Scientist: The residue that catches my eye at this site is a leucine on a target helix, just past a loop near the start of the chain. The target is a CARD domain-containing protein from Patella caerulea, possibly just one domain of it: MAEPLNPGNLLKHVVILTKHSGCLRTTLADQIESVARNLHERFVVKDYQLEDILEKAKSKPEDGVSHLIDIMKRSQEHFDEFIQCLNDMGYTGLVEKLTGMYMY

The starting design is an 85-residue minibinder: SEEEIEKIIEEYTEKAYESFKREVKKIFKKAGLDDKEKEEEFVQVFNKNFVKNVKELDTEEEIKSFIKGSILVYIDKVKEYVKSQ

Here is the predicted structure of the unmutated complex.
Amino acid sequence: MAEPLNPGNLLKHVVILTKHSGCLRTTLADQIESVARNLHERFVVKDYQLEDILEKAKSKPEDGVSHLIDIMKRSQEHFDEFIQCLNDMGYTGLVEKLTGMYMY
Amino acid sequence: SEEEIEKIIEEYTEKAYESFKREVKKIFKKAGLDDKEKEEEFVQVFNKNFVKNVKELDTEEEIKSFIKGSILVYIDKVKEYVKSQ
């Protein structure tokens, strides 16, 4: 198994999501349903994950965002598409924070 | 303070290392694998990656959250490995 021997890249998305969880929660809360449905259309989140996000968001939208963040932490293979989706939806300032922080 | 967060990083890095090591041993034992060299390889790769990335965190809450997320990422890799054996 060669992939575990490339240590620099496997946890970068987890660090990024951890550092920016507050910003993600506040920025995406008002549009969490639209964000989650867009990610579902791109196959970034599965049917049951979409349902869980929307259920948590019913009582408190930021909790829906928190659940989305947890999903993305374990979905390294989908992190780039998550970023692309946010950018396509116009969250360009947020995307710059997420990708610019990663360069250092 | 910077000194406080550096001390917290050191303490939690050791805790994360020991926690992951215990999980790897448990997974190998459950799968019937007796390969101490590979167990140690997973542990060392995890630790190196963890140490490199945890330095970018600024609060104890971030460090705790990162520990949980990073262990789960590597546990998934260990499980895929043992399944392929």

Colleague: That leucine is L11. The binder's second and third helices, and the loop between them, lie against it and nearby target residues, including L5, L10, V14, V15, T18, K19, K73 and R74. Every structure and binding effect we discuss is computed, and none is measured.

Scientist: The first round is F66W/D76K/Y81H, in the binder's third helix. F66 rests on target L11, V14 and V15, D76 forms a salt bridge with target R74, and Y81 has no lasting contact. What happens?

Colleague: Computed binding drops sharply, and the model cannot place the binder reliably. Tryptophan may crowd the hydrophobic patch, and lysine may repel target R74, but their effects can't be separated. The starting design stays as the parent sequence.

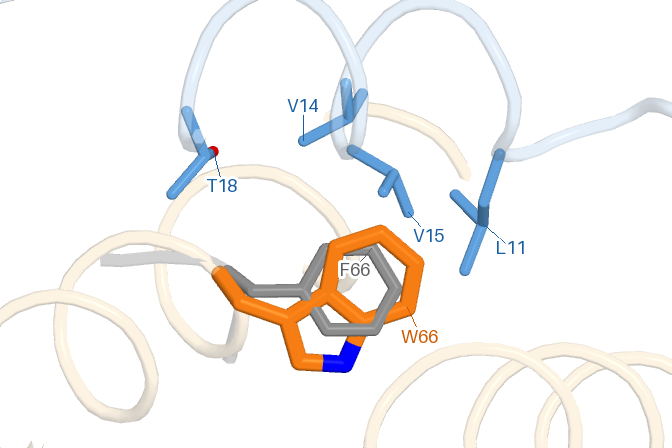
Binder change F66W beside target L11, V14 and V15, with the old side chain gray, the new one orange and target residues blue. Throughout, dashed lines are the polar contacts of just the one model drawn; some don't hold up in repeat predictions, and the text doesn't count them.

Scientist: What about V73K alone? The binder's valine sits against target L11.

Colleague: By the model, it is far less likely to bind, so we drop it. No trustworthy pose emerges. A long, charged side chain probably suits that leucine poorly.

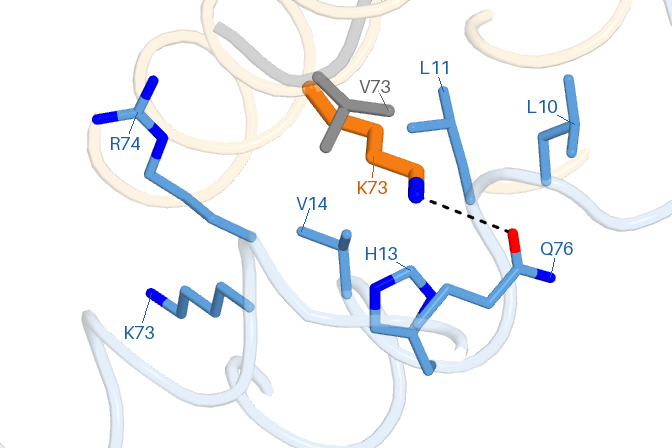
Binder change V73K near target L10, L11 and V14.

Scientist: Then E62Q, in the third helix, where the glutamate leans on target T18.

Colleague: It ranks higher and becomes the parent sequence. The glutamine only grazes target T18 and K19, so contacts don't explain the gain. Perhaps a neutral amide is easier to shield from water there than a carboxylate.

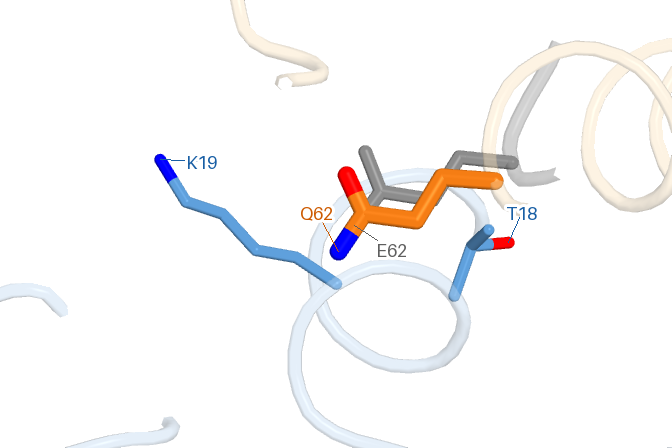
Binder change E62Q beside target T18 and K19.

Scientist: And K52G? That second-helix lysine just brushes target N9.

Colleague: The predicted effect is about neutral, and the parent keeps K52. Glycine makes no lasting contact, which suggests the lysine contributes little.

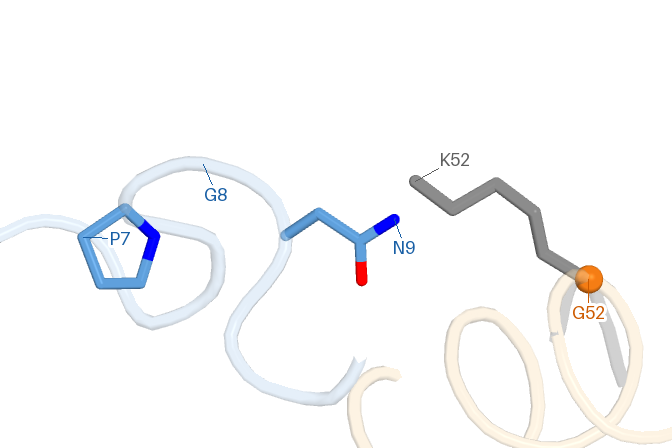
Binder change K52G near target P7, G8 and N9.

Scientist: V73Q puts an uncharged side chain where the valine meets target L11. How does it fare?

Colleague: It ranks far lower and is discarded. Glutamine lies against target L10 instead, and binder N53 loses a hydrogen bond to target N9. With lysine also costly, I infer that the position needs a compact hydrophobic group, and that avoiding charge is not enough.

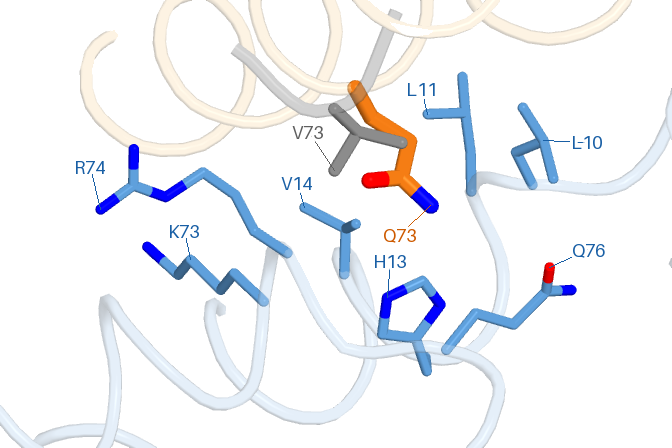
Binder change V73Q near target L10, L11 and V14.

Scientist: Next is I9K/K52E/Q62E. Binder I9, in the first helix, has no regular target contact, K52 skims target N9, and Q62 skims target T18 and K19.

Colleague: Computed binding falls a long way, so the parent stands. E62 rests on target T18 again, while K9 and E52 make no lasting contact. Binder E41 leaves target L5, N53 loses its bond to target N9, and L57 leaves target V15. Undoing E62Q probably contributes, and lysine might disturb the binder's fold, but I can't apportion the loss.

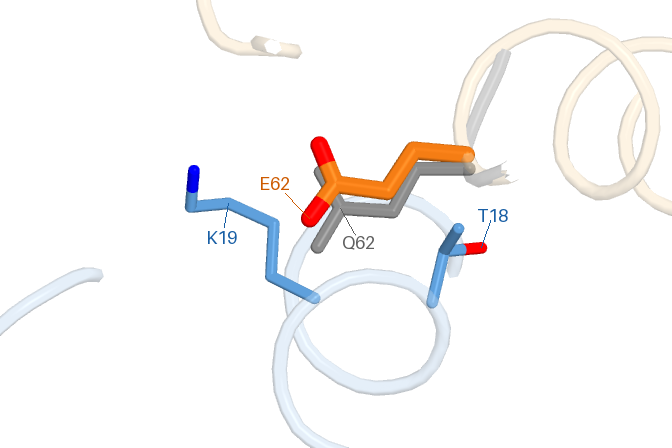
Binder change Q62E beside target T18 and K19.

Scientist: What does F66I do? The phenylalanine spans target L11, V14 and V15.

Colleague: The predicted effect is negative, and F66 stays. Isoleucine reaches both valines but not L11. The binder's second helix also loosens: E41 and F42 leave target L5, and N49 leaves target L11. Being hydrophobic seems insufficient without the ring's reach.

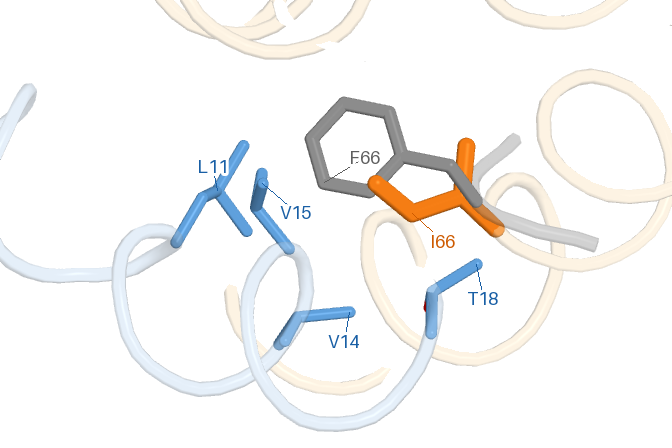
Binder change F66I beside target L11, V14 and V15.

Scientist: Now N53L/L72D/Y74K. Binder N53 hydrogen-bonds to target N9 and touches L11 and V15. Binder L72 lies along target R74, and binder Y74 covers target L10 and L11.

Colleague: This one ranks lower and isn't kept. L53 retains the hydrophobic contacts without the hydrogen bond, D72 touches target R74 without a salt bridge, and binder K74 reaches only target L10. Binder N49 shifts from target L11 to G8, F66 adds target T18, and E41 and F42 leave target L5. New charges on a hydrophobic face may be the cost, though no change is isolated.

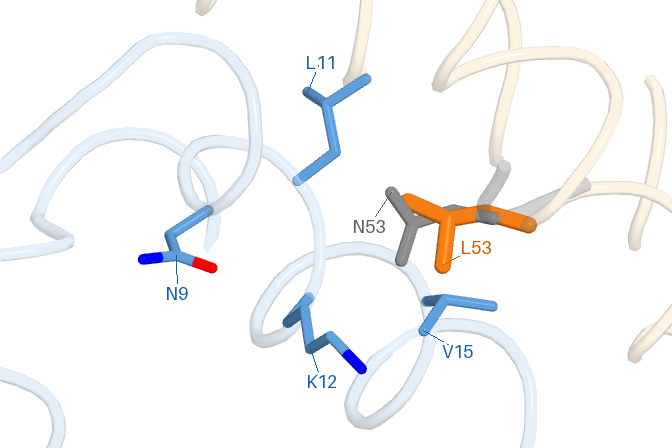
Binder change N53L among target N9, L11 and V15.

Scientist: How about E41R? That second-helix glutamate rests against target L5.

Colleague: The design is more likely to bind, by the model, and becomes the parent sequence. Arginine makes only a glancing contact with target L5, so packing offers no explanation. The charge reversal might help the binder's own electrostatics, but that is a guess.

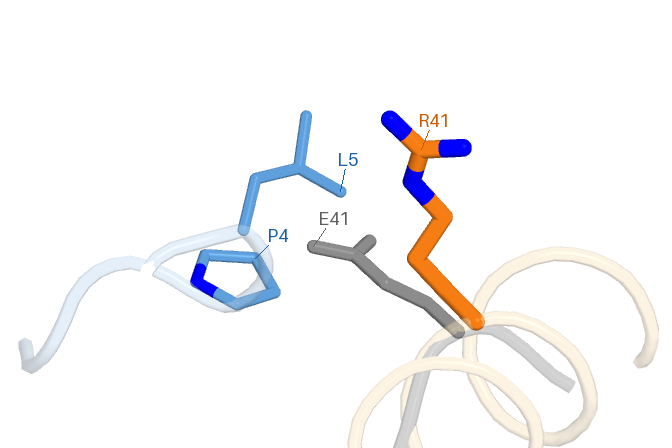
Binder change E41R near target P4 and L5.

Scientist: Then N49E, in the same helix. The asparagine hydrogen-bonds to the backbone of target P7 and touches P7 and L11.

Colleague: Computed binding holds roughly level, so the parent is unchanged. Glutamate keeps the contact with target L11 and gives up P7, which suggests that hydrogen bond is dispensable.

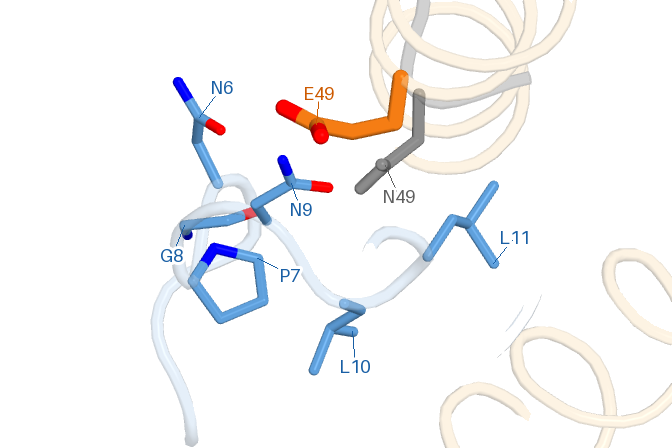
Binder change N49E beside target P7 and L11.

Scientist: What about E11K/V24A/N49E? Binder E11 and V24 are in the first helix, without regular target contacts, and N49 meets target P7 and L11 as before.

Colleague: The predicted effect is positive, and all three enter the parent sequence. E49 again touches target L11, binder K11 and A24 stay off the interface, and binder V45 leaves target L5. Since N49E alone is neutral, one or both first-helix changes probably matter, perhaps through the fold. The contacts don't account for it.

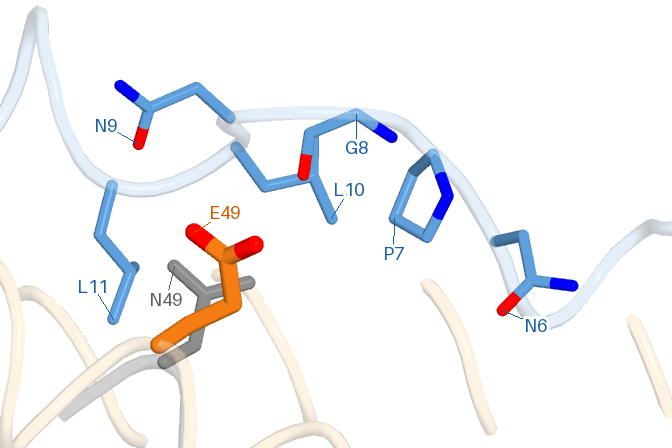
Binder change N49E near target P7, N9 and L11.

Scientist: Next, E49F/L57W/K77I. Binder E49 touches target L11, L57 in the connecting loop rests on target V15, T18 and K19, and K77 lies against target L10.

Colleague: It ranks far lower and is set aside. The model finds no dependable arrangement for the complex. The large rings may overfill the interface, but any of the changes could be responsible.

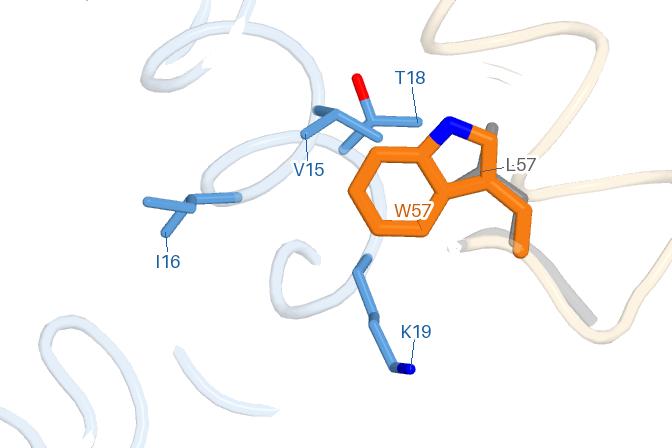
Binder change L57W, laid onto the earlier design's pose, beside target V15, T18 and K19.

Scientist: And N53G/S65V/Y74G? Binder N53 bonds to target N9 and touches L11 and V15, S65 hydrogen-bonds to target K73, and binder Y74 covers target L10 and L11.

Colleague: It ranks about the same, and the parent stays. G53 just grazes target V15, V65 rests on target T18, and G74 makes no lasting contact. Binder L57 leaves target V15 while E56 picks it up, E49 gains target L10, and K77 hydrogen-bonds to target Q76. Those new contacts may compensate, so none of the three old side chains appears indispensable.

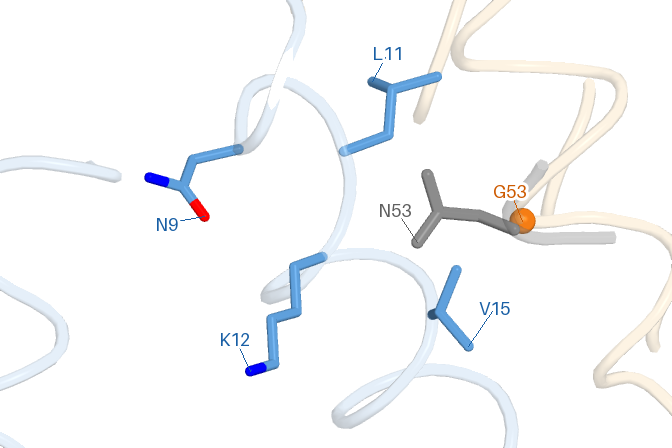
Binder change N53G among target N9, L11 and V15.

Scientist: What about L72Q, where the binder's leucine lies along target R74?

Colleague: Computed binding goes down, so L72 remains. Glutamine still touches the arginine, binder Q62 gains target T18, and K77 loses target L10. Leucine probably suits the hydrocarbon part of arginine's side chain better than a polar group does, which also fits the round containing L72D.

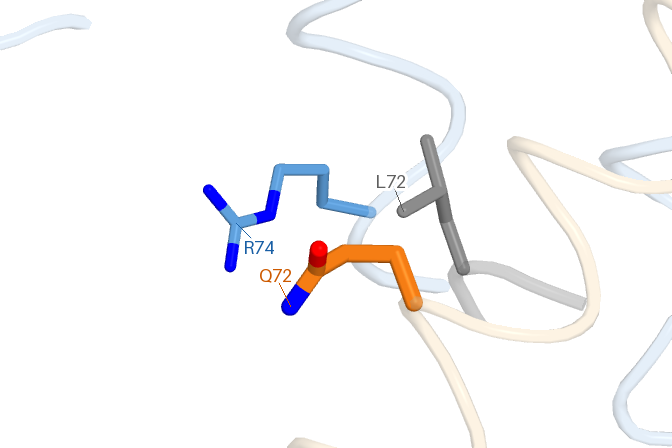
Binder change L72Q beside target R74.

Scientist: Then S65W, replacing the serine that hydrogen-bonds to target K73.

Colleague: By the model, this design is less likely to bind, and we keep the serine. Tryptophan loses the bond and only brushes target T18 and K73. Valine also lacks that bond yet is tolerated in its combination, so the likelier trouble is bulk that finds little to rest on.

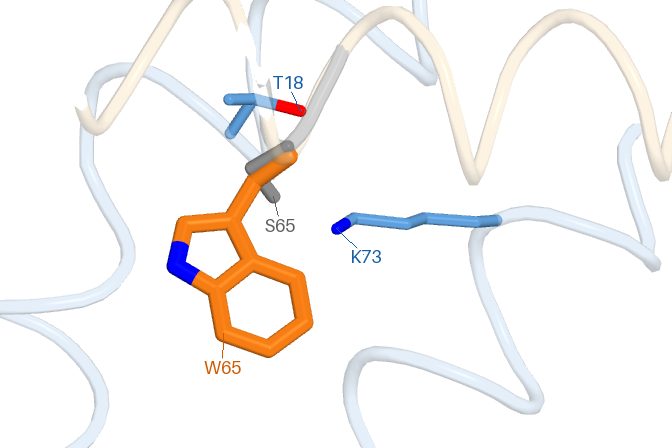
Binder change S65W near target T18 and K73.

Scientist: What does E49A do? The glutamate touches target L11.

Colleague: The predicted effect is essentially nil, so E49 stays. Alanine meets target P7, L10 and L11, binder F46 gains those two leucines, and K48 gains target P7. Meanwhile binder N53 loses target N9 and L11, and Y74 loses target L10. The helix seems to settle differently, with gains offsetting losses.

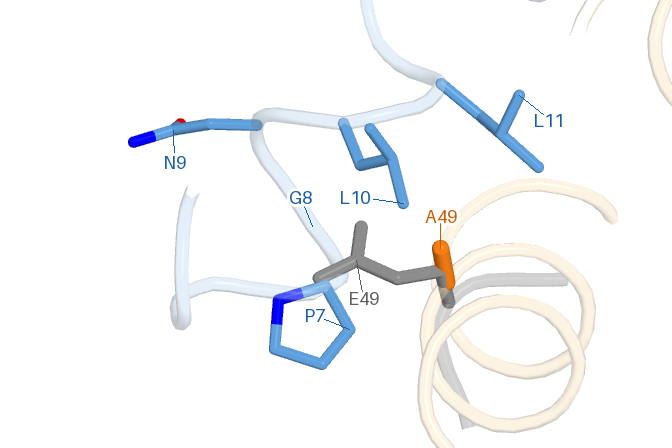
Binder change E49A beside target P7, L10 and L11.

Scientist: And L57A? That loop leucine rests on target V15, T18 and K19.

Colleague: Computed binding goes down steeply, and the change is rejected. Alanine scarcely reaches target V15. Binder Q62 now lies against target T18 and K19 but loses the hydrogen bond it makes to the K19 backbone in the parent. The leucine probably fills a space that alanine cannot, and may steady the loop.

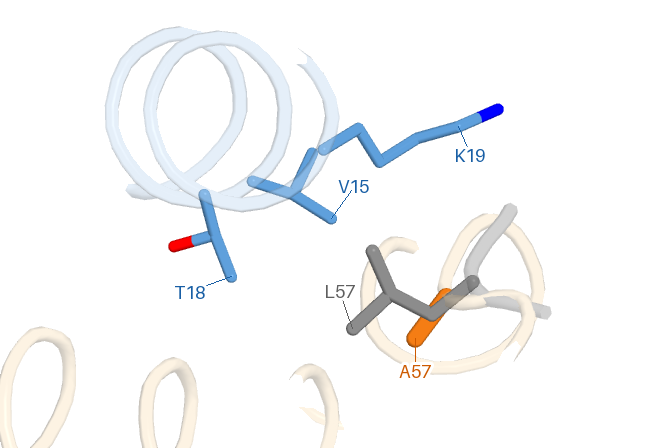
Binder change L57A beside target V15, T18 and K19.

Scientist: Which design comes out best overall?

Colleague: The one carrying E11K/V24A/E41R/N49E/E62Q. It ranks far higher than the start, and its predicted interface is confident. Its sequence is: SEEEIEKIIEKYTEKAYESFKREAKKIFKKAGLDDKEKEERFVQVFNKEFVKNVKELDTEEQIKSFIKGSILVYIDKVKEYVKSQ

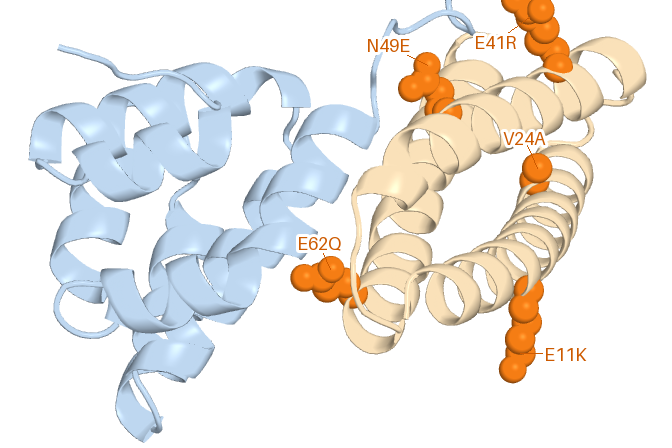
The final complex, with the target pale blue, the binder pale orange and the side chains that differ from the start as orange spheres.

Scientist: So what does this target want from a binder?

Colleague: The predictions favor well-fitted hydrophobic side chains along its helix: phenylalanine at binder position 66 across target L11, V14 and V15, valine at 73 against target L11, and leucine at 57 over target V15, T18 and K19. They also favor leucine at binder position 72 along target R74.

At the rim, they prefer glutamine to glutamate at binder position 62, and arginine to glutamate at 41, which joins binder K38 and F42 around target L5. Salt bridges from binder D58 to target K19 and binder D76 to target R74 persist, though neither is tested alone. Binder positions 49 and 52 look tolerant, and 53 and 74 may be too. The predictions argue against polar replacements at binder positions 72 and 73, shrinking 57 or 66, and a bulky ring at 65.